The target is a predicted transcriptional regulator of sulfate adenylyltransferase (Rrf2 family) from Streptosporangiaceae.

Target sequence: MRISARTQYALGAMLALAVADSPVHAERIAVTQDIPRRFCDNILLQLRRAGLIRSQRGPDGGYWLARPPGEIALADVIRVTEGAEQALRPFSPAAAPLAEIWDRLRSHEDALLSEITLADVVASRDRPNGGAASNGGPPADAPAGREVP

Starting binder sequence: NEFLKIFLDIFLKIIEEIIEELKNILKIFVKGASKESAKEAVKELKEMIKEYEEQHEELEKRREELEQ

Backbone model:
């Protein structure tokens, strides 16, 4: 698993877009996520070419997620930014049994990161220990049939 | 940077899990090291563990920087 500075910046940009109510210009993404502006422009282009974000020009434009945050896994972002470098571990013939072990480790990493979405990360900020929130209530009284979650 | 801290915590935990798994696999190959083929596998496993440990250390430093 590789977590380069580029990947960290890309995740920051994606998470900034996940919480935004409207399109966000590259300058604001760079400032709020502490990303060097030229790096930010390059990263946003890569994410757009991969279909994870969209863009529009103009004062009401900027960038936004191409899909809801709950449909974008951490693995989706990492595969875009770490791409072809993931497949670069040749083993000597004498160590050939390690190739299968390596493939299983890589598949396990990918499976774990595919289960975590941008929405999950955003929800963790709002509830710092979200995985432990099992104070299940009893069945609700049933009075209110109205409304909107 | 709060989201990045959460993300790094997730990655650090995954890396720790992989290091532990590799160390357990290394123990198996060390027990079989009387075979010549196992010696090369032990060398490669040690290099893999070192690479993951170095990445863990780098991400841990980054995580601590974000705490400030």
């Amino acid at each position: 698993m590789r977590i380069s500075a580029r990947t960290q910046y890309a995740l920051g940009a994606m998470l900034a877009l996940a919480v935004a109510d409207s399109p966000v210009h590259a300058e604001r993404i760079a400032v709020t996520q502490d990303i060097p502006r030229r790096f930010c422009d390059n990263i946003l282009l890569q994410l757009r070419r991969a279909g994870l974000i969209r863009s529009q020009r103009g004062p009401d434009g900027g960038y936004w997620l191409a899909r809801p945050p709950g449909e974008i896994a951490l693995a989706d972002v990492i595969r875009v930014t770490e791409g072809a470098e993931q497949a670069l571990r040749p083993f000597s013939p004498a160590a050939a049994p390690l190739a299968e072990i390596w493939d299983r480790l890589r598949s396990h990493e990918d499976a774990l990161l595919s289960e975590i979405t941008l929405a999950d990360v955003v929800a963790s900020r709002d509830r710092p220990n979200g995985g432990a929130a099992s104070n299940g209530g009893p069945p609700a009284d049933a009075p209110a049939g109205r409304e909107v979650p | 940077n709060e989201f990045l801290k959460i993300f790094l915590d997730i990655f650090l935990k995954i890396i720790e899990e992989i290091i532990e798994e590799l160390k357990n696999i290394l123990k198996i190959f060390v027990k079989g090291a009387s075979k010549e083929s196992a010696k090369e596998a032990v060398k490669e496993l040690k290099e893999m563990i070192k690479e993951y440990e170095e990445q863990h250390e780098e991400l841990e430093k980054r995580r601590e920087e974000l705490e400030q």

All structures and effects described here were predicted by computation, and none was checked by experiment.

## Variant 1: L4->N

In the first helix of the starting binder, L4 rested against target Q8. Replacing it with asparagine raised the predicted affinity, and this variant became the running best.

N4 only grazed Q8. Elsewhere, binder R62 gained a hydrogen bond to the backbone of target I3, and binder I18 and Y52 gained packing against target L105 and E109, respectively. A polar side chain may suit the neighborhood of a glutamine better than leucine does, although the benefit could have been indirect.

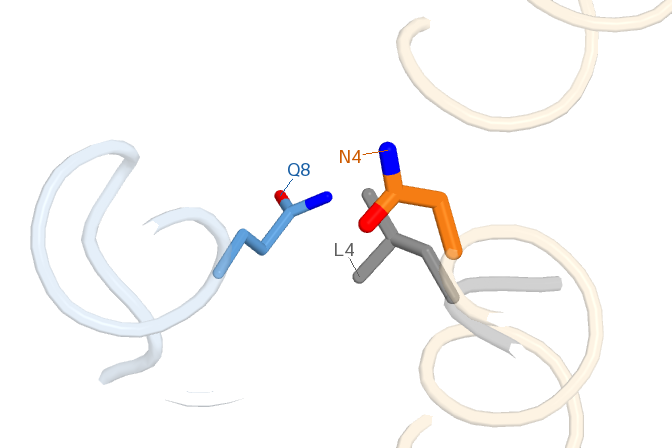
L4->N beside target Q8, with the old side chain in gray, the new one in orange and target residues in blue. In every panel, a dashed line is a polar contact in that particular model; the text goes by what most predictions agree on, which may be fewer bonds.

## Variant 2: R62->M

Binder R62, late in the second helix, formed hydrogen bonds with target Q8 and the backbone of target I3. The methionine variant came out behind the running best in the prediction and was dropped.

M62 kept only a faint contact with Q8. Methionine is long and flexible but lacks the hydrogen bond donors of arginine, which probably explains the loss.

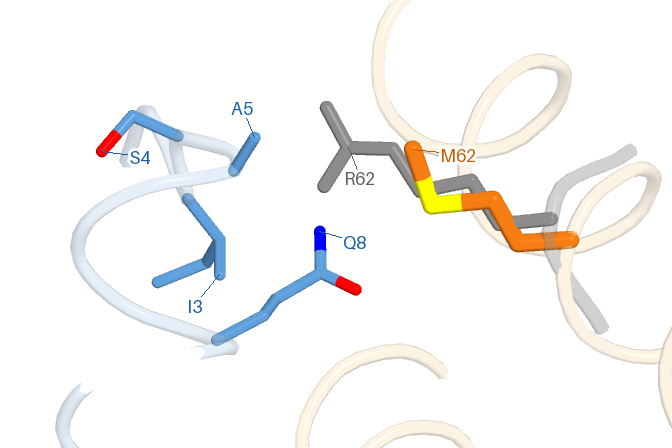
R62->M near target I3, S4, A5 and Q8.

## Variant 3: I18->L

Midway along the first helix, binder I18 lay against target L105 and E109. With leucine there, predicted affinity was essentially unchanged, and the running best stood.

L18 reached the same residues, although binder Y52 lost its packing against target E109. The site appeared indifferent to where a side chain of this size branched.

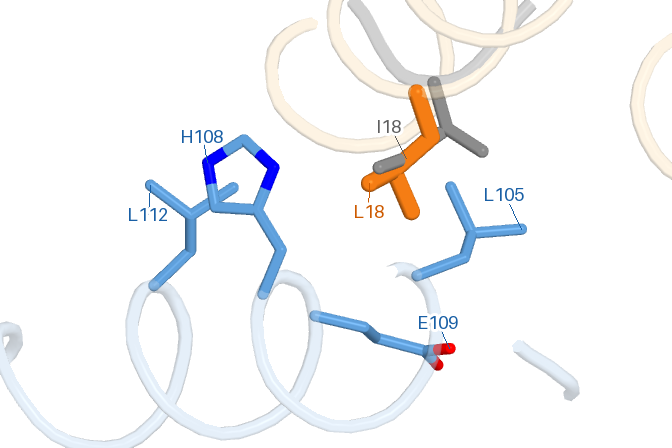
I18->L with target L105, H108, E109 and L112.

## Variant 4: L22->V

One turn further along, binder L22 also touched target L105. Shortening it to valine left the design level with the running best in the prediction, and the substitution was not kept.

V22 still met L105, while binder I18 lost contact with it. A smaller hydrophobic residue was apparently enough at position 22.

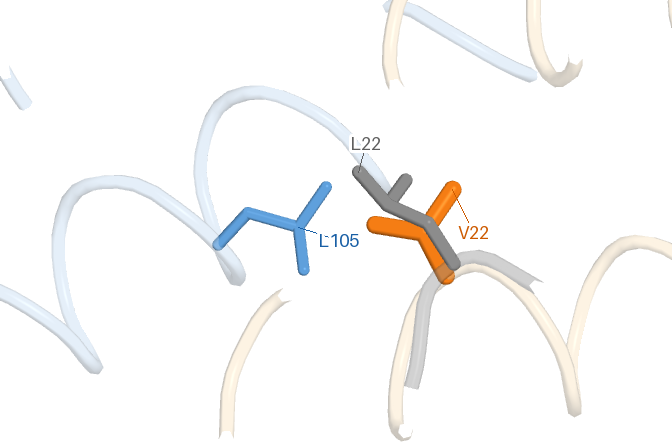
L22->V beside target L105.

## Variant 5: I10->M

Binder I10, in the first helix, sat against target L74 and I116. Predicted affinity was lower with methionine, so isoleucine was retained.

M10 stayed on I116 but lost L74. The compact, branched isoleucine probably filled the space between these hydrophobic residues better than a flexible, unbranched chain.

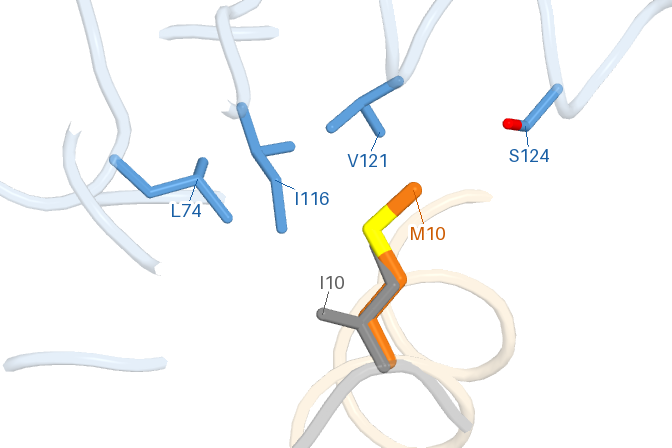
I10->M among target L74, I116, V121 and S124.

## Variant 6: E44->Q and Q55->S

Both positions lay in the binder's second helix. E44 formed a salt bridge with target R89 and leaned on F91, A95 and L98, while Q55 touched target M1 and hydrogen bonded to its backbone. The pair made no clear difference to predicted affinity and was not carried forward.

Q44 lost the salt bridge and only skimmed the surrounding target surface. S55 preserved the backbone hydrogen bond, and binder Y52 gained contact with target M1. Either the salt bridge mattered little in this design or the other changes offset its loss.

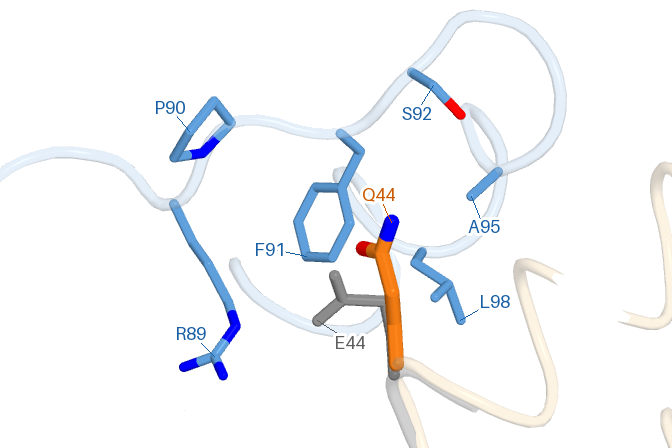
E44->Q near target R89, F91, A95 and L98.

## Variant 7: I14->A and L59->R

Binder I14, in the first helix, nestled among target M1, L112 and L113, and binder L59, in the second, contacted target I3. This variant came out far behind in the prediction and was discarded.

A14 scarcely reached M1 and L112 and lost L113, while R59 only brushed the target's N-terminal residues. Binder R62 also lost its hydrogen bond to the target backbone. Removing hydrophobic packing at both positions was the likely cause, but their shares could not be separated.

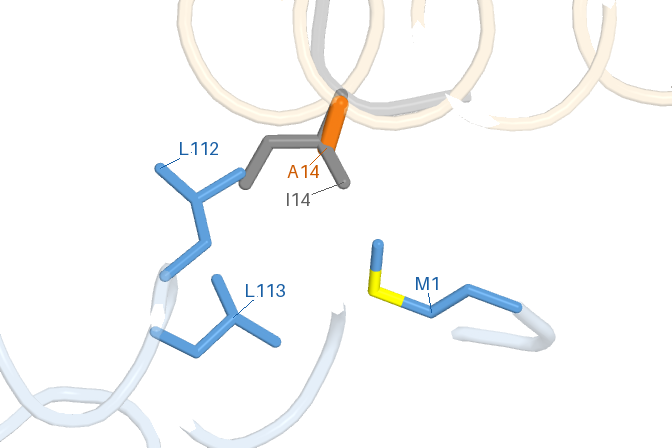
I14->A with target M1, L112 and L113.

## Variant 8: I18->M and L22->I

Binder I18 and L22 shared target L105, with I18 also touching target E109. Predicted affinity was higher with the two substitutions, and both entered the running best, joining N4.

M18 and I22 contacted the same target residues as their predecessors. Binder Y52 gained packing against target M1, and binder Q55 lost its hydrogen bond to the M1 backbone. These contacts did not clearly explain the gain. The pair may have fitted around L105 more closely, but neither substitution was tested alone.

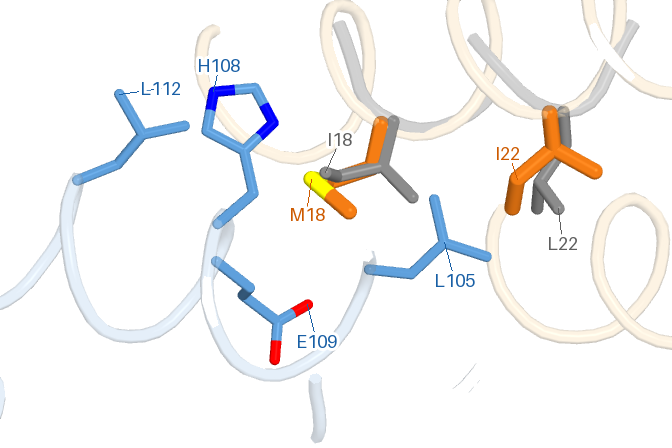
I18->M and L22->I with target L105, H108, E109 and L112.

## Variant 9: E44->Y and R62->H

Binder E44 paired with target R89 and lay on F91 and L98, while binder R62 hydrogen bonded to target Q8 and the I3 backbone. Together the substitutions gave a much lower predicted affinity, and neither was kept.

Y44 retained F91 and L98 and reached target W102, but gave up the salt bridge. The shorter H62 made neither of arginine's hydrogen bonds. The added aromatic packing apparently could not make up for polar interactions lost at both sites.

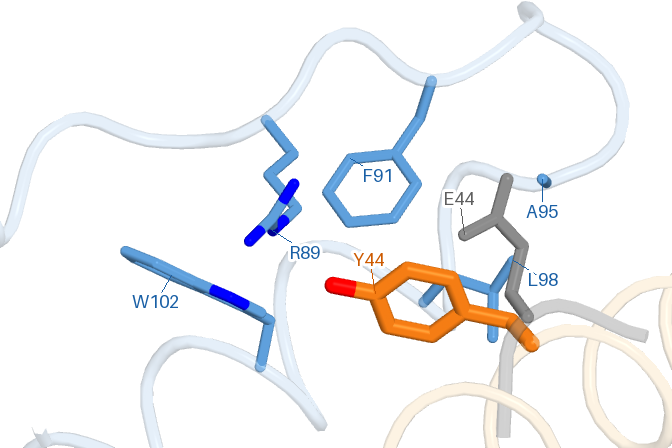
E44->Y among target R89, F91, A95, L98 and W102.

## Variant 10: F3->D

Near the start of the first helix, binder F3 rested on target L15 and R125. The aspartate variant was about even with the running best in the prediction and did not replace it.

D3 still touched L15, formed a salt bridge with R125 and hydrogen bonded to target Q33, which lost its bond to binder N1. At this chemically mixed site, polar interactions seemed able to stand in for the aromatic ring.

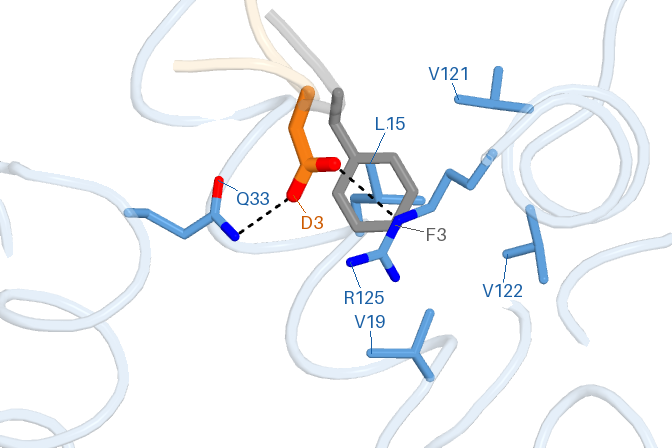
F3->D near target L15, Q33 and R125.

## Variant 11: I14->V

Binder I14 contacted target M1, L112 and L113. Trimming it to valine lowered the predicted affinity, and the running best was unchanged.

V14 touched the same residues, but binder F11 lost target I78, and the hydrogen bonds from binder N1 to target Q33 and from binder E21 to target H108 disappeared. Being one carbon smaller, valine may have filled the site less well and shifted the helix.

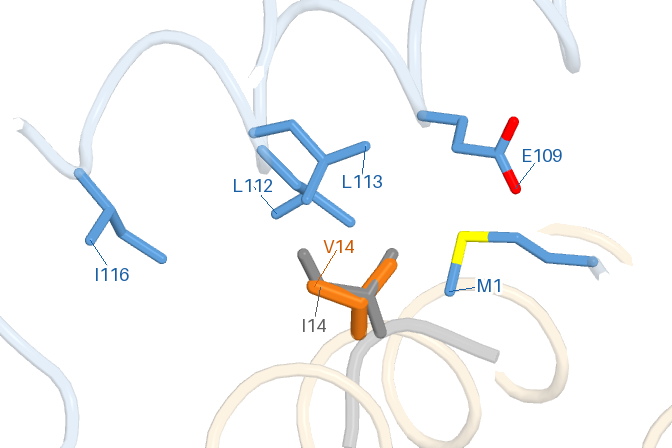
I14->V with target M1, E109, L112, L113 and I116.

## Variant 12: E44->Q

This time the salt bridge partner of target R89, binder E44, was replaced alone; it also touched target F91 and L98. The variant fell behind in the prediction and was set aside.

Q44 kept the packing but not the salt bridge, suggesting that the charge contributed in this design. The same substitution had shown no net cost in variant 6, where it came with Q55->S and preceded the changes at positions 18 and 22. The value of the charge therefore seemed to depend on context.

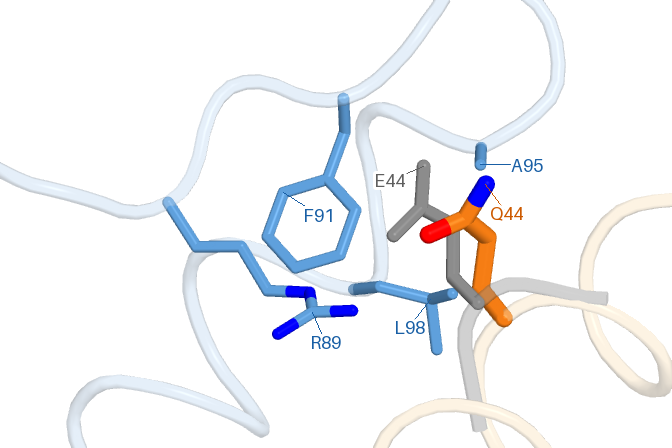
E44->Q beside target R89, F91, A95 and L98.

## Variant 13: F3->D and E21->T

Binder F3 lay on target L15 and R125, and binder E21, in the first helix, touched target L105 and hydrogen bonded to H108. Predicted affinity stayed about the same, and the pair was not adopted.

D3 repeated its contacts from variant 10. T21 made only marginal contact with L105 and H108, while binder M18 gained packing against H108. Since F3->D alone had been neutral, the hydrogen bond of E21 appeared dispensable.

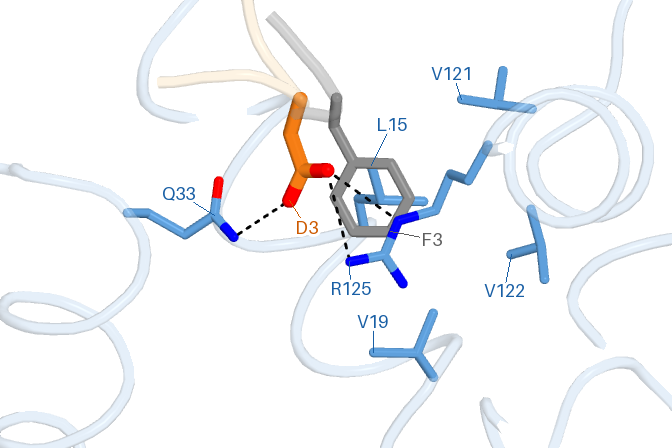
F3->D with target L15, V19, Q33, V121, V122 and R125.

## Variant 14: F11->E and L45->V

Binder F11, in the first helix, sat among target I3, L11, I78 and L113, and binder L45, in the second, touched target L98. The prediction placed this variant behind the running best, which was retained.

E11 contacted only target M1 and I3, and V45 had no consistent contact with the target. A carboxylate is poorly suited to so hydrophobic a pocket, and valine was probably too short to reach L98. Either or both could have caused the decline.

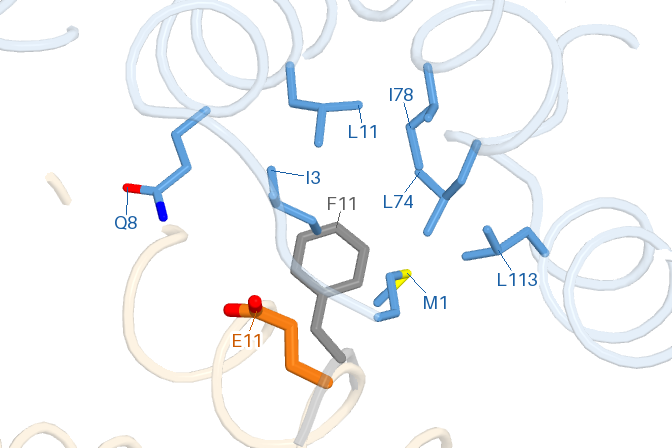
F11->E among target M1, I3, L11, I78 and L113.

## Variant 15: I15->D and E17->D

In the binder's first helix, I15 contacted target M1, whereas E17 hardly touched target L112. With aspartate at both positions, predicted affinity was lower, and the variant was dropped.

D17 gained a hydrogen bond to target H108, but D15 brought a negative charge close to target E109. Binder positions 14, 15 and 52 all lost their packing against target M1. Charge repulsion, lost packing and the weak helix preference of aspartate may each have contributed.

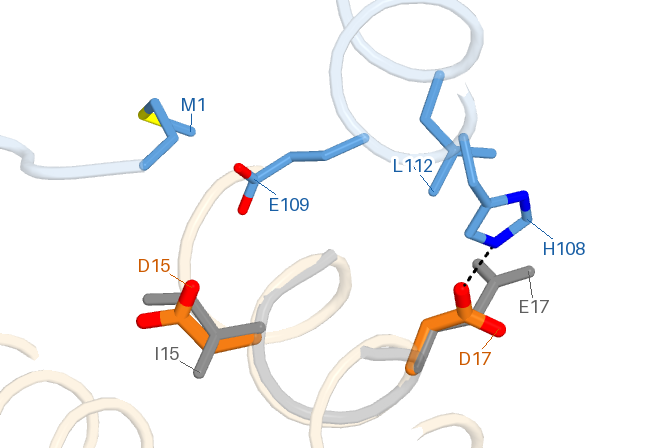
I15->D and E17->D near target M1, H108, E109 and L112.

## Variant 16: I14->M and E40->M

Binder I14 lay against target M1, L112 and L113, and binder E40, in the second helix, against target A94 and A95. This combination came out well behind in the prediction and was not kept.

M14 retained the partners of I14, M40 kept only A94, and binder I15 and Y52 lost contact with target M1. These changes did not fully account for so large a drop. A need for the shape of isoleucine at position 14 would fit variants 7 and 11, but E40->M could also have been responsible.

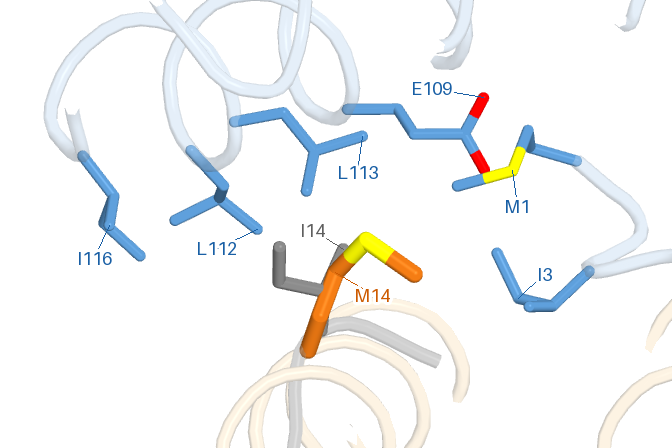
I14->M with target M1, I3, L112, L113 and I116.

## Variant 17: R62->L

Binder R62 supplied hydrogen bonds to target Q8 and the backbone of target I3. Predicted affinity was far lower with leucine, so arginine remained.

L62 lost those bonds and barely reached Q8. Methionine and histidine had also failed to make them, which suggested that the site needed both the length and the donor groups of arginine.

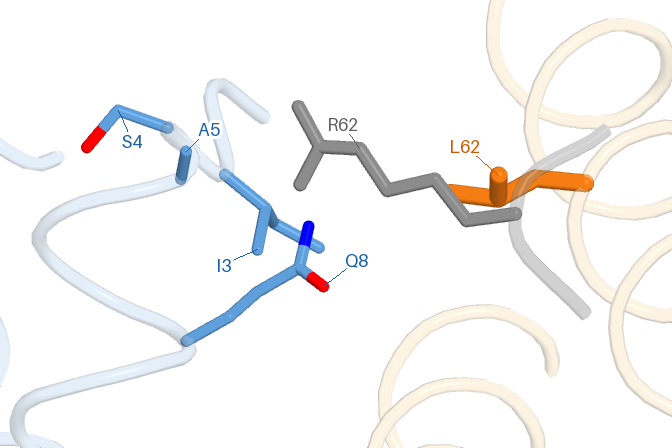
R62->L beside target I3, S4, A5 and Q8.

## Variant 18: M18->R and Y52->K

Binder M18 lay on target L105 and E109. From the second helix, binder Y52 touched target M1 and E109 and hydrogen bonded to the latter. The doubly substituted design came out far behind in the prediction, leaving the running best in place.

R18 hydrogen bonded to target H108 and K52 formed a salt bridge with E109, but the packing at both positions was lost. The new polar interactions probably did not repay that loss, although the cost could not be assigned to either substitution.

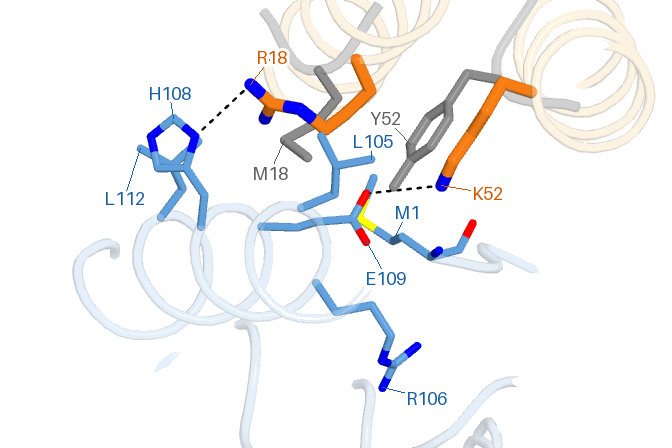
M18->R and Y52->K near target M1, L105, H108 and E109.

## Final design and interface requirements

The best design overall was variant 8, carrying L4->N, I18->M and L22->I. Its predicted affinity was much higher than that of the starting binder, and its interface was modelled with confidence.

Final binder sequence: NEFNKIFLDIFLKIIEEMIEEIKNILKIFVKGASKESAKEAVKELKEMIKEYEEQHEELEKRREELEQ

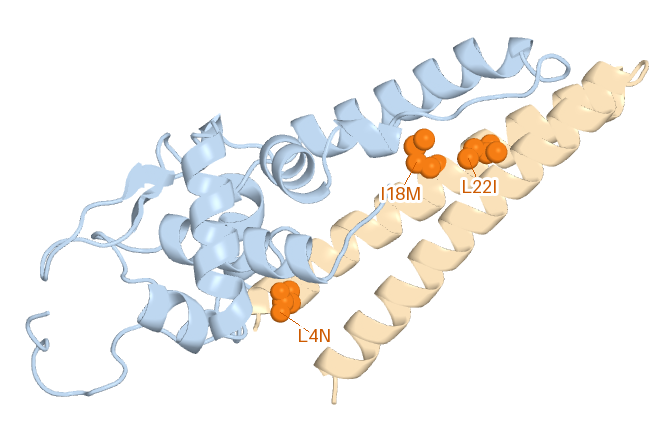
The final complex, with the target in pale blue, the binder in pale orange and the side chains that differ from the start as orange spheres.

The predictions favored a hydrophobic face on the binder's first helix, with isoleucine at position 10 against target L74 and I116, and at position 14 against target M1, L112 and L113. Single substitutions supported both, showing that hydrophobicity alone was not enough. Paired substitutions also pointed toward keeping binder F11 in its hydrophobic pocket and binder I15 on target M1. Around target L105, binder positions 18 and 22 accepted several nonpolar side chains, with methionine and isoleucine the best combination tried. Binder position 4 did better with asparagine than leucine, while positions 3 and 21 were tolerant.

On the second helix, the predictions favored arginine at binder position 62 for hydrogen bonding to target Q8 and the I3 backbone and, in the final design, glutamate at position 44 opposite target R89. Binder L45, Y52 and L59 also appeared worth keeping, though each was changed only in a pair. The predictions argued against shrinking the core side chains at positions 10 and 14 or altering their branching, placing an acidic residue in the pocket at position 11 or near target E109, and trading the packing of binder M18 and Y52 for charged contacts.